The surface that this binder covers is a mostly helical stretch of Diablo, IAP-binding mitochondrial protein b, from the carp Cyprinus carpio. Two helices and the loop between them present aliphatic and aromatic side chains interspersed with charged ones. All structures and binding outcomes here come from computation, and none has been measured.

Target sequence: MLQFTKPENLSHKDLVRRASSLVTNSANTYLSQTTLALLDSISGYNMAIDRLVSLHKHYVDSINRISSVDEDAIWQLILRRRQEVIDRRKDYKRFESCWMKAIDLSKLATEAAFNAGNSHLLEQAFNNFF

Starting minibinder, 87 residues long: KKRRVIEEAKEFVRSFGERTGMPDLASPLLSRLSDLAASDDDVDDDELIDALIAIALAFLVQGDLDDDELEEIRSSASKLVREAFSD

In silico complex, binder last:
């Protein structure tokens, strides 16, 4: 038989405060993690841009000195780097959307926690009167 | 003359941006090209080549380009770069 810790003699107001604290902690963790994911995706996008820029500059610098076969080969690499930039931008936009929702969620959780604290203070005042 | 290359690049940017539905992308590229042409000094070769690269890249990284549009960017950029080198 497992020992259980159960919330004996807790009011619904006490349970709301505890649940609000858990939601706030989870929302803040989610905001923190989505912020890091967004920053990482921006870095990956910038790196993909840098690789494309460098390759295109190499192509331009080489254009009068290389064969048409080599020009075509470099152009196909440019198209691959282009696709990587497009894919990284989609990832960055996806994480940006997640991050914006995480901000909204954290704001709502903070408001709920404040209201739960106010309910607790009112409950304390009530108990003191009786 | 490098100013002629600049005017050709501006026409490409204007025309391609309009035909592909990207006129908002064209505006800052046209502004950059106009700034190069407005200098009292001769146009710097490296700045012109960098502007031509930036034009090609700005259009290339937009999705929704077909193979003909991609080849138009390649051929127009190659032509302009070759003209810029051939003083």
């Amino acid at each position: 038989m497992l020992q259980f810790t159960k919330p004996e003699n807790l009011s619904h107001k006490d349970l709301v405060r505890r649940a609000s604290s858990l939601v706030t902690n989870s929302a803040n963790t989610y905001l923190s993690q989505t912020t890091l994911a967004l920053l990482d995706s921006i870095s990956g996008y910038n790196m993909a841009i840098d690789r494309l820029v460098s390759l295109h500059k190499h192509y331009v610098d080489s254009i009068n000195r290389i064969s048409s076969v080599d020009e075509d080969a470099i152009w196909q690499l440019i198209l691959r780097r282009r696709q990587e930039v497009i894919d990284r931008r989609k990832d960055y936009k996806r994480f940006e959307s997640c991050w914006m929702k995480a901000i909204d969620l954290s704001k709502l959780a903070t408001e709920a926690a404040f209201n739960a604290g106010n309910s607790h203070l009112l409950e304390q005042a009530f108990n003191n009167f009786f | 003359k490098k100013r002629r290359v600049i005017e050709e690049a501006k026409e490409f940017v204007r025309s391609f941006g309009e035909r592909t539905g990207m006129p908002d992308l064209a505006s800052p590229l046209l502004s950059r090209l106009s700034d190069l042409a407005a200098s009292d000094d001769d146009v710097d070769d490296d700045e012109l080549i960098d502007a031509l690269i930036a034009i090609a890249l700005a259009f290339l990284v937009q999705g929704d380009l077909d193979d003909d549009e991609l080849e138009e960017i390649r051929s127009s950029a190659s032509k302009l770069v070759r003209e810029a080198f051939s003083d």

The binder meets the target with its third and fourth helices. Each mutant is made from, and compared with, the working design, meaning the best sequence so far.

The first mutant is R74K+R82H. Binder Arg74 hydrogen-bonds to target Tyr59, lies against Trp75 and forms a salt bridge with Asp72, while binder Arg82 touches target Ile63 and pairs with Glu71. The swaps are predicted to be very harmful, and no reliable bound structure emerges. Lysine keeps the charge, so arginine's flat, hydrogen-bonding guanidinium group may matter, though either swap could be responsible.

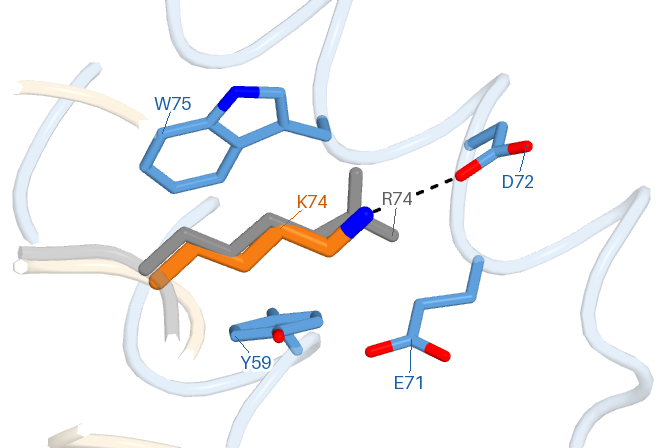
R74K beside target Tyr59, Glu71, Asp72 and Trp75, with the old side chain gray, the new one orange and target residues blue. In every panel, a dashed line is a polar contact in that particular model; the description keeps to bonds found in a majority of the models.

L60D+F85L alters binder Leu60, which rests on target Trp75 and Arg82, and binder Phe85, which only grazes target Val60, Ile63 and Asn64. The modelled interaction gets much weaker, leaving the binder's placement uncertain. Putting a carboxylate where leucine covers an aromatic ring is a plausible cause, but that swap is not tested alone.

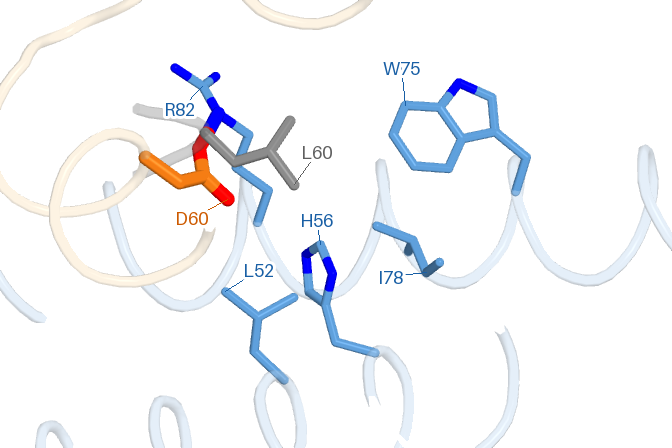
L60D with target Leu52, His56, Trp75, Ile78 and Arg82.

V61I+F85R replaces the same phenylalanine along with binder Val61, which touches target Val85 and accepts a backbone hydrogen bond from Arg89. The pair is predicted to be helpful, and this becomes the working design. Ile61 keeps valine's contacts, while Arg85 lies against target Val60, bonds to its backbone and forms a salt bridge with Asp61. These additions may explain the gain, even though binder Ser78 and Arg82 lose their respective polar links to target Tyr59 and Glu71.

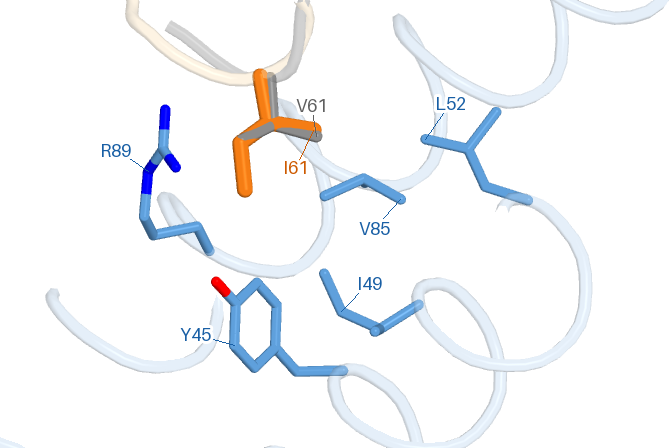
V61I among target Tyr45, Ile49, Leu52, Val85 and Arg89.

S78R+R85N exchanges that new arginine and binder Ser78, now only brushing target Tyr59 and Ile63. The modelled interaction is about unchanged, and neither swap is kept. Asn85 merely skims target Asn64, but Arg78 meets target Ile63, and both it and binder Arg74 pair with target Glu71. Gains in one place may offset losses in the other.

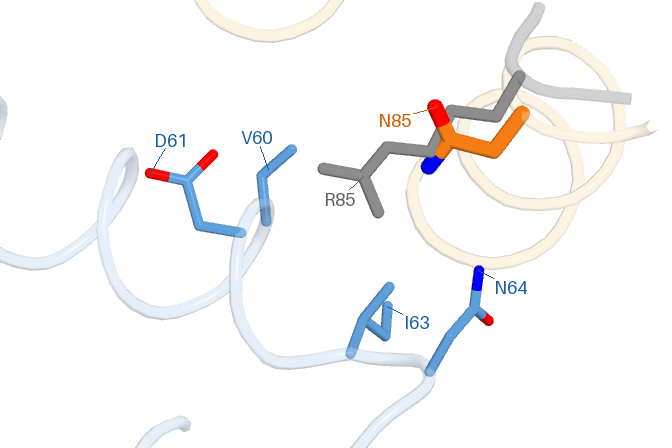
R85N near target Val60, Asp61, Ile63 and Asn64.

In L57M+L65M, binder Leu57 starts out against target Leu52, Val53 and His56, and Leu65, in a binder loop, scarcely reaches target Arg82. The swaps are predicted to be harmless but bring no gain, so the working design stands. Met57 retains the two aliphatic partners and Met65 stays peripheral, suggesting that a similarly sized hydrophobic side chain will serve.

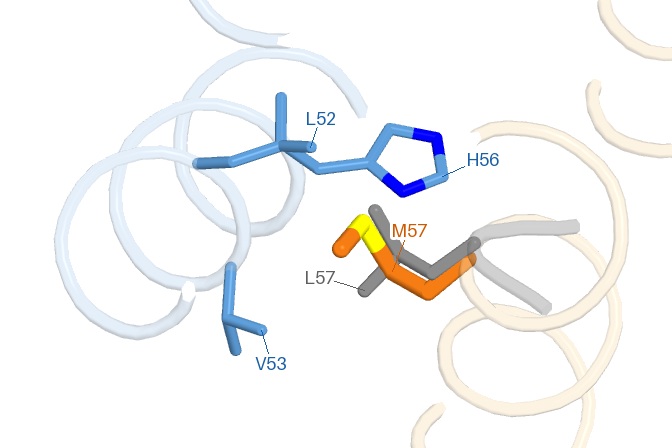
L57M facing target Leu52, Val53 and His56.

I61T+L65Q changes the same loop leucine and binder Ile61, the neighbour of target Val85 and Arg89. The modelled interaction holds about level, and the mutant is set aside. Thr61 preserves both contacts, and Gln65 adds a hydrogen bond to target Arg82. The bond to Arg89 uses the binder's backbone, which may explain why several side chains fit here.

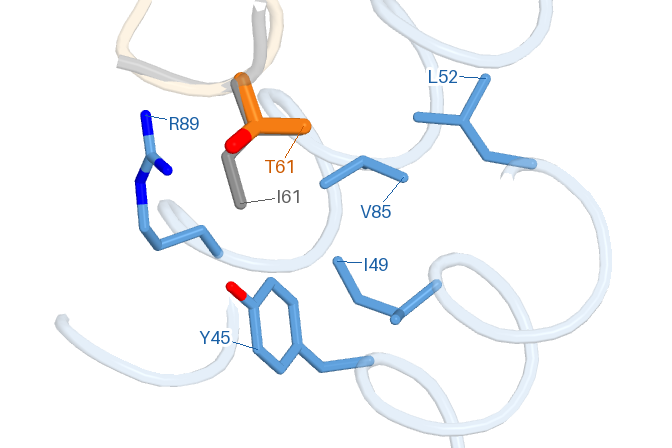
I61T with target Tyr45, Ile49, Leu52, Val85 and Arg89.

D40A+I53A shortens binder Asp40, which has no lasting target contact from the second helix, and Ile53, which lies across target His56, Lys57 and Val60. The modelled interaction gets stronger, and both swaps carry forward. Ala53 touches only Val60 and Ala40 has no steady partner. Binder Ile61 also leaves target Val85, and binder Arg85 loses its salt bridge. The contacts do not explain this gain.

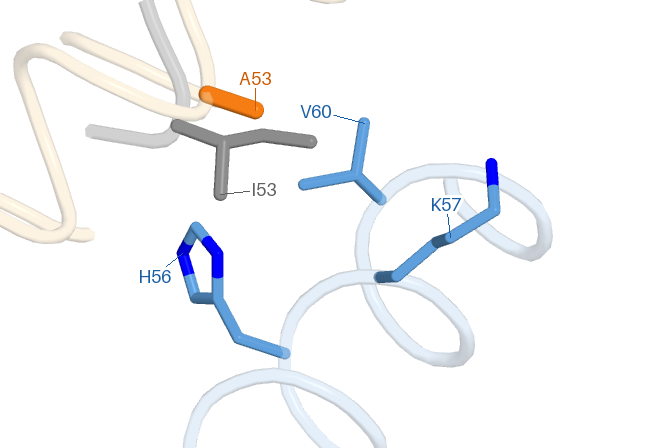
I53A opposite target His56, Lys57 and Val60.

A53R+S78R puts arginines in place of binder Ala53, on target Val60, and Ser78, at the fringe of target Tyr59 and Ile63. The predicted effect is about neutral, and the working design stays. Arg53 regains target His56 and Lys57, while Arg78 again reaches Ile63 and Glu71. The cost of ordering and desolvating long, charged side chains may cancel the extra contact.

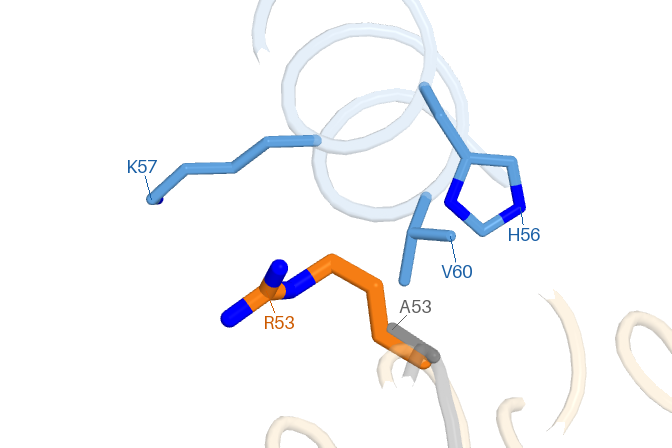
A53R beside target His56, Lys57 and Val60.

L60R+R74H replaces two binder residues that share target Trp75: Leu60, whose backbone also bonds to target Arg82, and Arg74, which also holds target Tyr59 and Asp72. This combination is predicted to be severely harmful, and the complex cannot be modelled with confidence. Histidine probably lacks the necessary reach, and Arg60 could repel target Arg82.

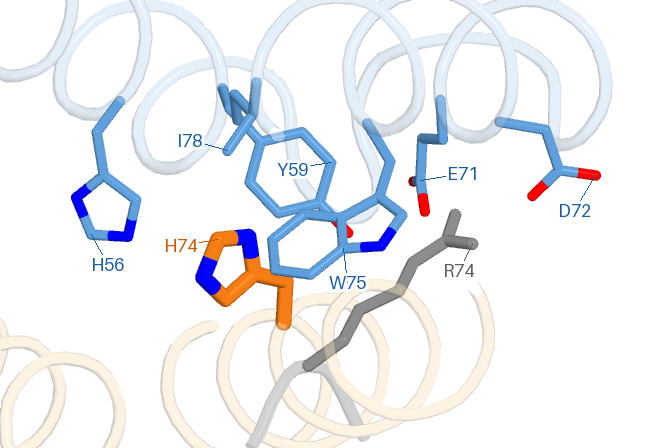
R74H laid onto the earlier design's pose, with target His56, Tyr59, Glu71, Asp72, Trp75 and Ile78.

L60Y+V81A changes that leucine together with binder Val81, which sits against target Val60 and Ile63. The modelled interaction gets far weaker. Yet Tyr60 spreads over target Leu52, His56, Trp75, Ile78 and Arg82, and hydrogen-bonds to His56. Ala81 hardly reaches its former partners, and the backbone of binder Gln62 releases target Arg82. The larger ring may shift the helix, or the lost valine packing may be the greater cost.

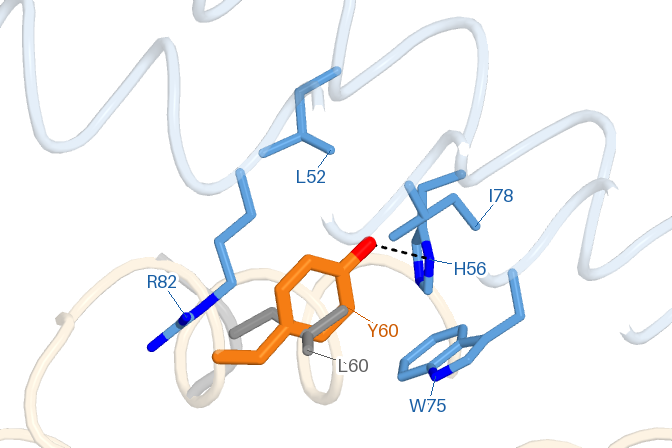
L60Y among target Leu52, His56, Trp75, Ile78 and Arg82.

L60Y+R74S returns to the binder's leucine and arginine on target Trp75. These swaps are predicted to be highly harmful, with no dependable binding arrangement. Serine is presumably too short to replace arginine's contacts. Tyrosine has now accompanied two large losses, although never alone.

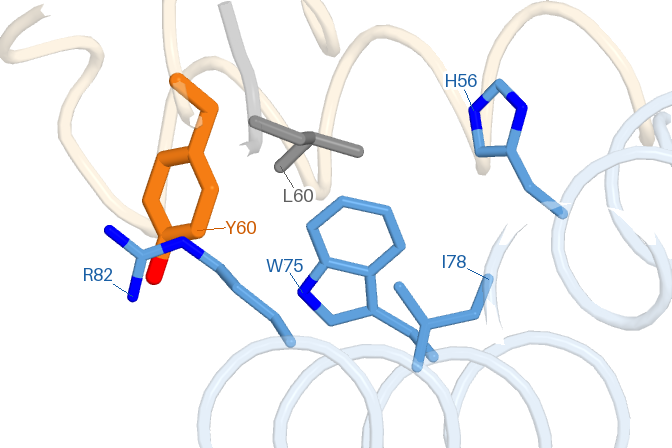
L60Y laid onto the earlier design's pose, with target His56, Trp75, Ile78 and Arg82.

L70M+R74Y acts on the binder's fourth helix, where Leu70 leans on target Leu79 and Arg82, and Arg74 spans target Tyr59, Asp72 and Trp75. The modelled interaction gets much weaker, and no trustworthy placement is found. Every replacement of Arg74 has come with this result, which suggests that its combination of charge, length and shape matters, even though each had a companion swap.

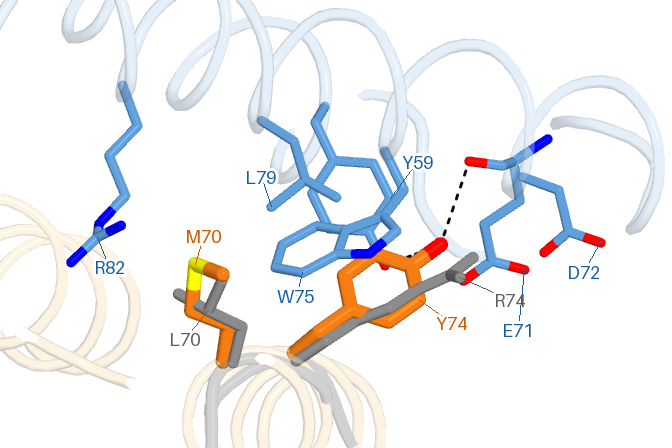
L70M+R74Y with target Tyr59, Glu71, Asp72, Trp75, Leu79 and Arg82.

L57W+G63Q enlarges binder Leu57, on target Leu52, Val53 and His56, and binder Gly63, a loop residue that skirts target Arg82, Ile86 and Arg89. The mutant is predicted to be harmful and is dropped. Trp57 adds target Ile49, Gln63 meets target Ile86, and binder Ser78 settles on target Ile63. These contacts do not account for the loss, though the bulky indole or the removal of a flexible glycine might introduce strain.

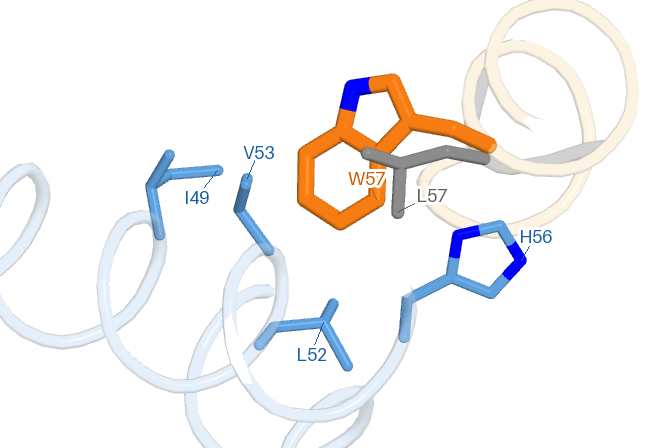
L57W against target Ile49, Leu52, Val53 and His56.

D50A+E71R removes two binder acids: Asp50, without a steady partner, and Glu71, just within reach of target Trp75. Predicted to be harmless but no improvement, the swaps are not retained. Neither new side chain makes lasting contact, and target Leu52 passes from binder Leu57 to Ile61. Both altered positions probably lie too far out to matter much.

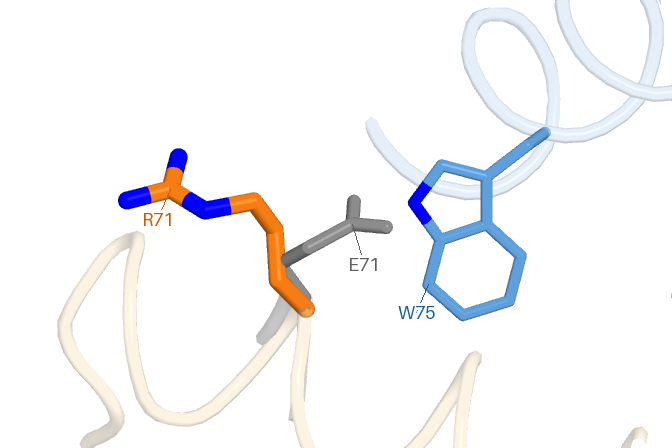
E71R near target Trp75.

A56S+L65H concerns binder Ala56 and Leu65, in faint contact with target His56 and Arg82 respectively. The modelled interaction stays much the same, and the working design is unchanged. Ser56 hydrogen-bonds to His56, while His65 remains marginal. The new bond may do little more than replace one with water.

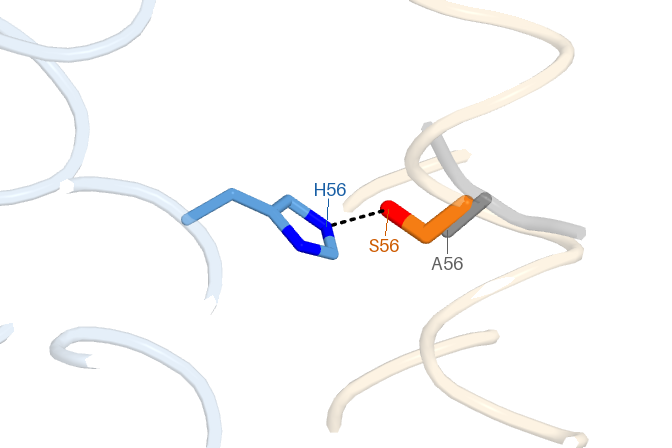
A56S next to target His56.

Q62E+A77L changes binder Gln62, whose backbone bonds to target Arg82, and Ala77, which has no consistent contact from the fourth helix. The modelled interaction gets stronger, and both swaps join the working design. Leu77 covers target Tyr59 and Val60, while Glu62 has no steady partner. Binder Ile61 gains target Ile49 and Leu52, the backbone of binder Ala53 bonds to target His56, and binder Val81 leaves target Val60. Leucine filling a hydrophobic gap is a likely reason, but its effect is not separated from the glutamate's.

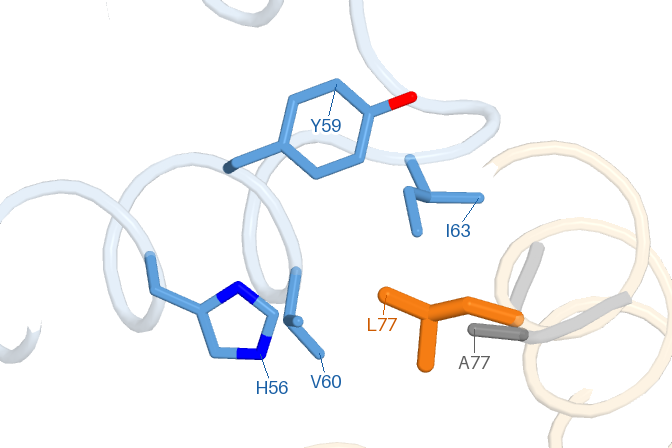
A77L with target His56, Tyr59, Val60 and Ile63.

The best design overall carries D40A+I53A+V61I+Q62E+A77L+F85R. Its interface is confidently predicted, and its modelled interaction is far stronger than that of the starting design.

Final sequence: KKRRVIEEAKEFVRSFGERTGMPDLASPLLSRLSDLAASADDVDDDELIDALAAIALAFLIEGDLDDDELEEIRSSLSKLVREARSD

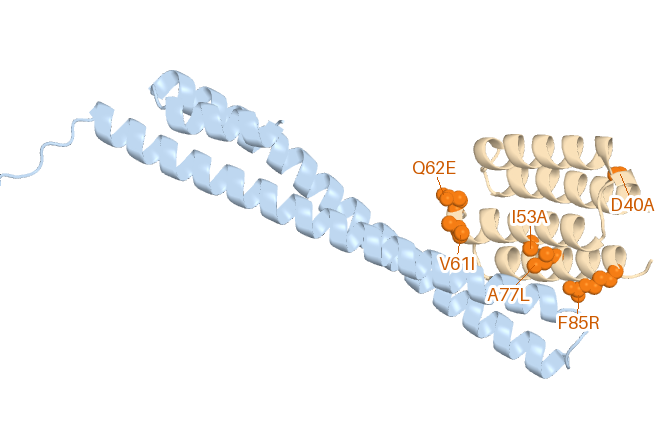
The whole final complex, with the target pale blue, the binder pale orange and side chains that differ from the start as orange spheres.

Against this target, the predictions favor a binder face of medium-sized aliphatic side chains with a well-placed arginine. The clearest preferences are for binder Arg74, engaging target Tyr59, Asp72 and Trp75, and binder Leu60, against target Trp75 and Arg82. Binder position 57 suits leucine or methionine over target Leu52 and Val53, and position 61 accepts a beta-branched residue whose backbone bonds to target Arg89. Along the fourth helix, the favored design sets Leu70 on target Leu79 and Arg82, Leu77 on target Tyr59 and Val60, and Val81 on target Ile63. Alanine suffices at binder position 53, and Arg85 offers hydrogen bonds to the target's backbone, though it ends up near the like charge of target Arg65.

The predictions argue against replacing binder Arg74, putting a charged or aromatic residue at position 60, or adding bulk at positions 57 and 63 together. Extra hydrogen bonds and salt bridges from positions 56, 65 and 78 bring no net predicted benefit in the mutants tried. Because all swaps come in pairs, each preference for a single position remains an inference.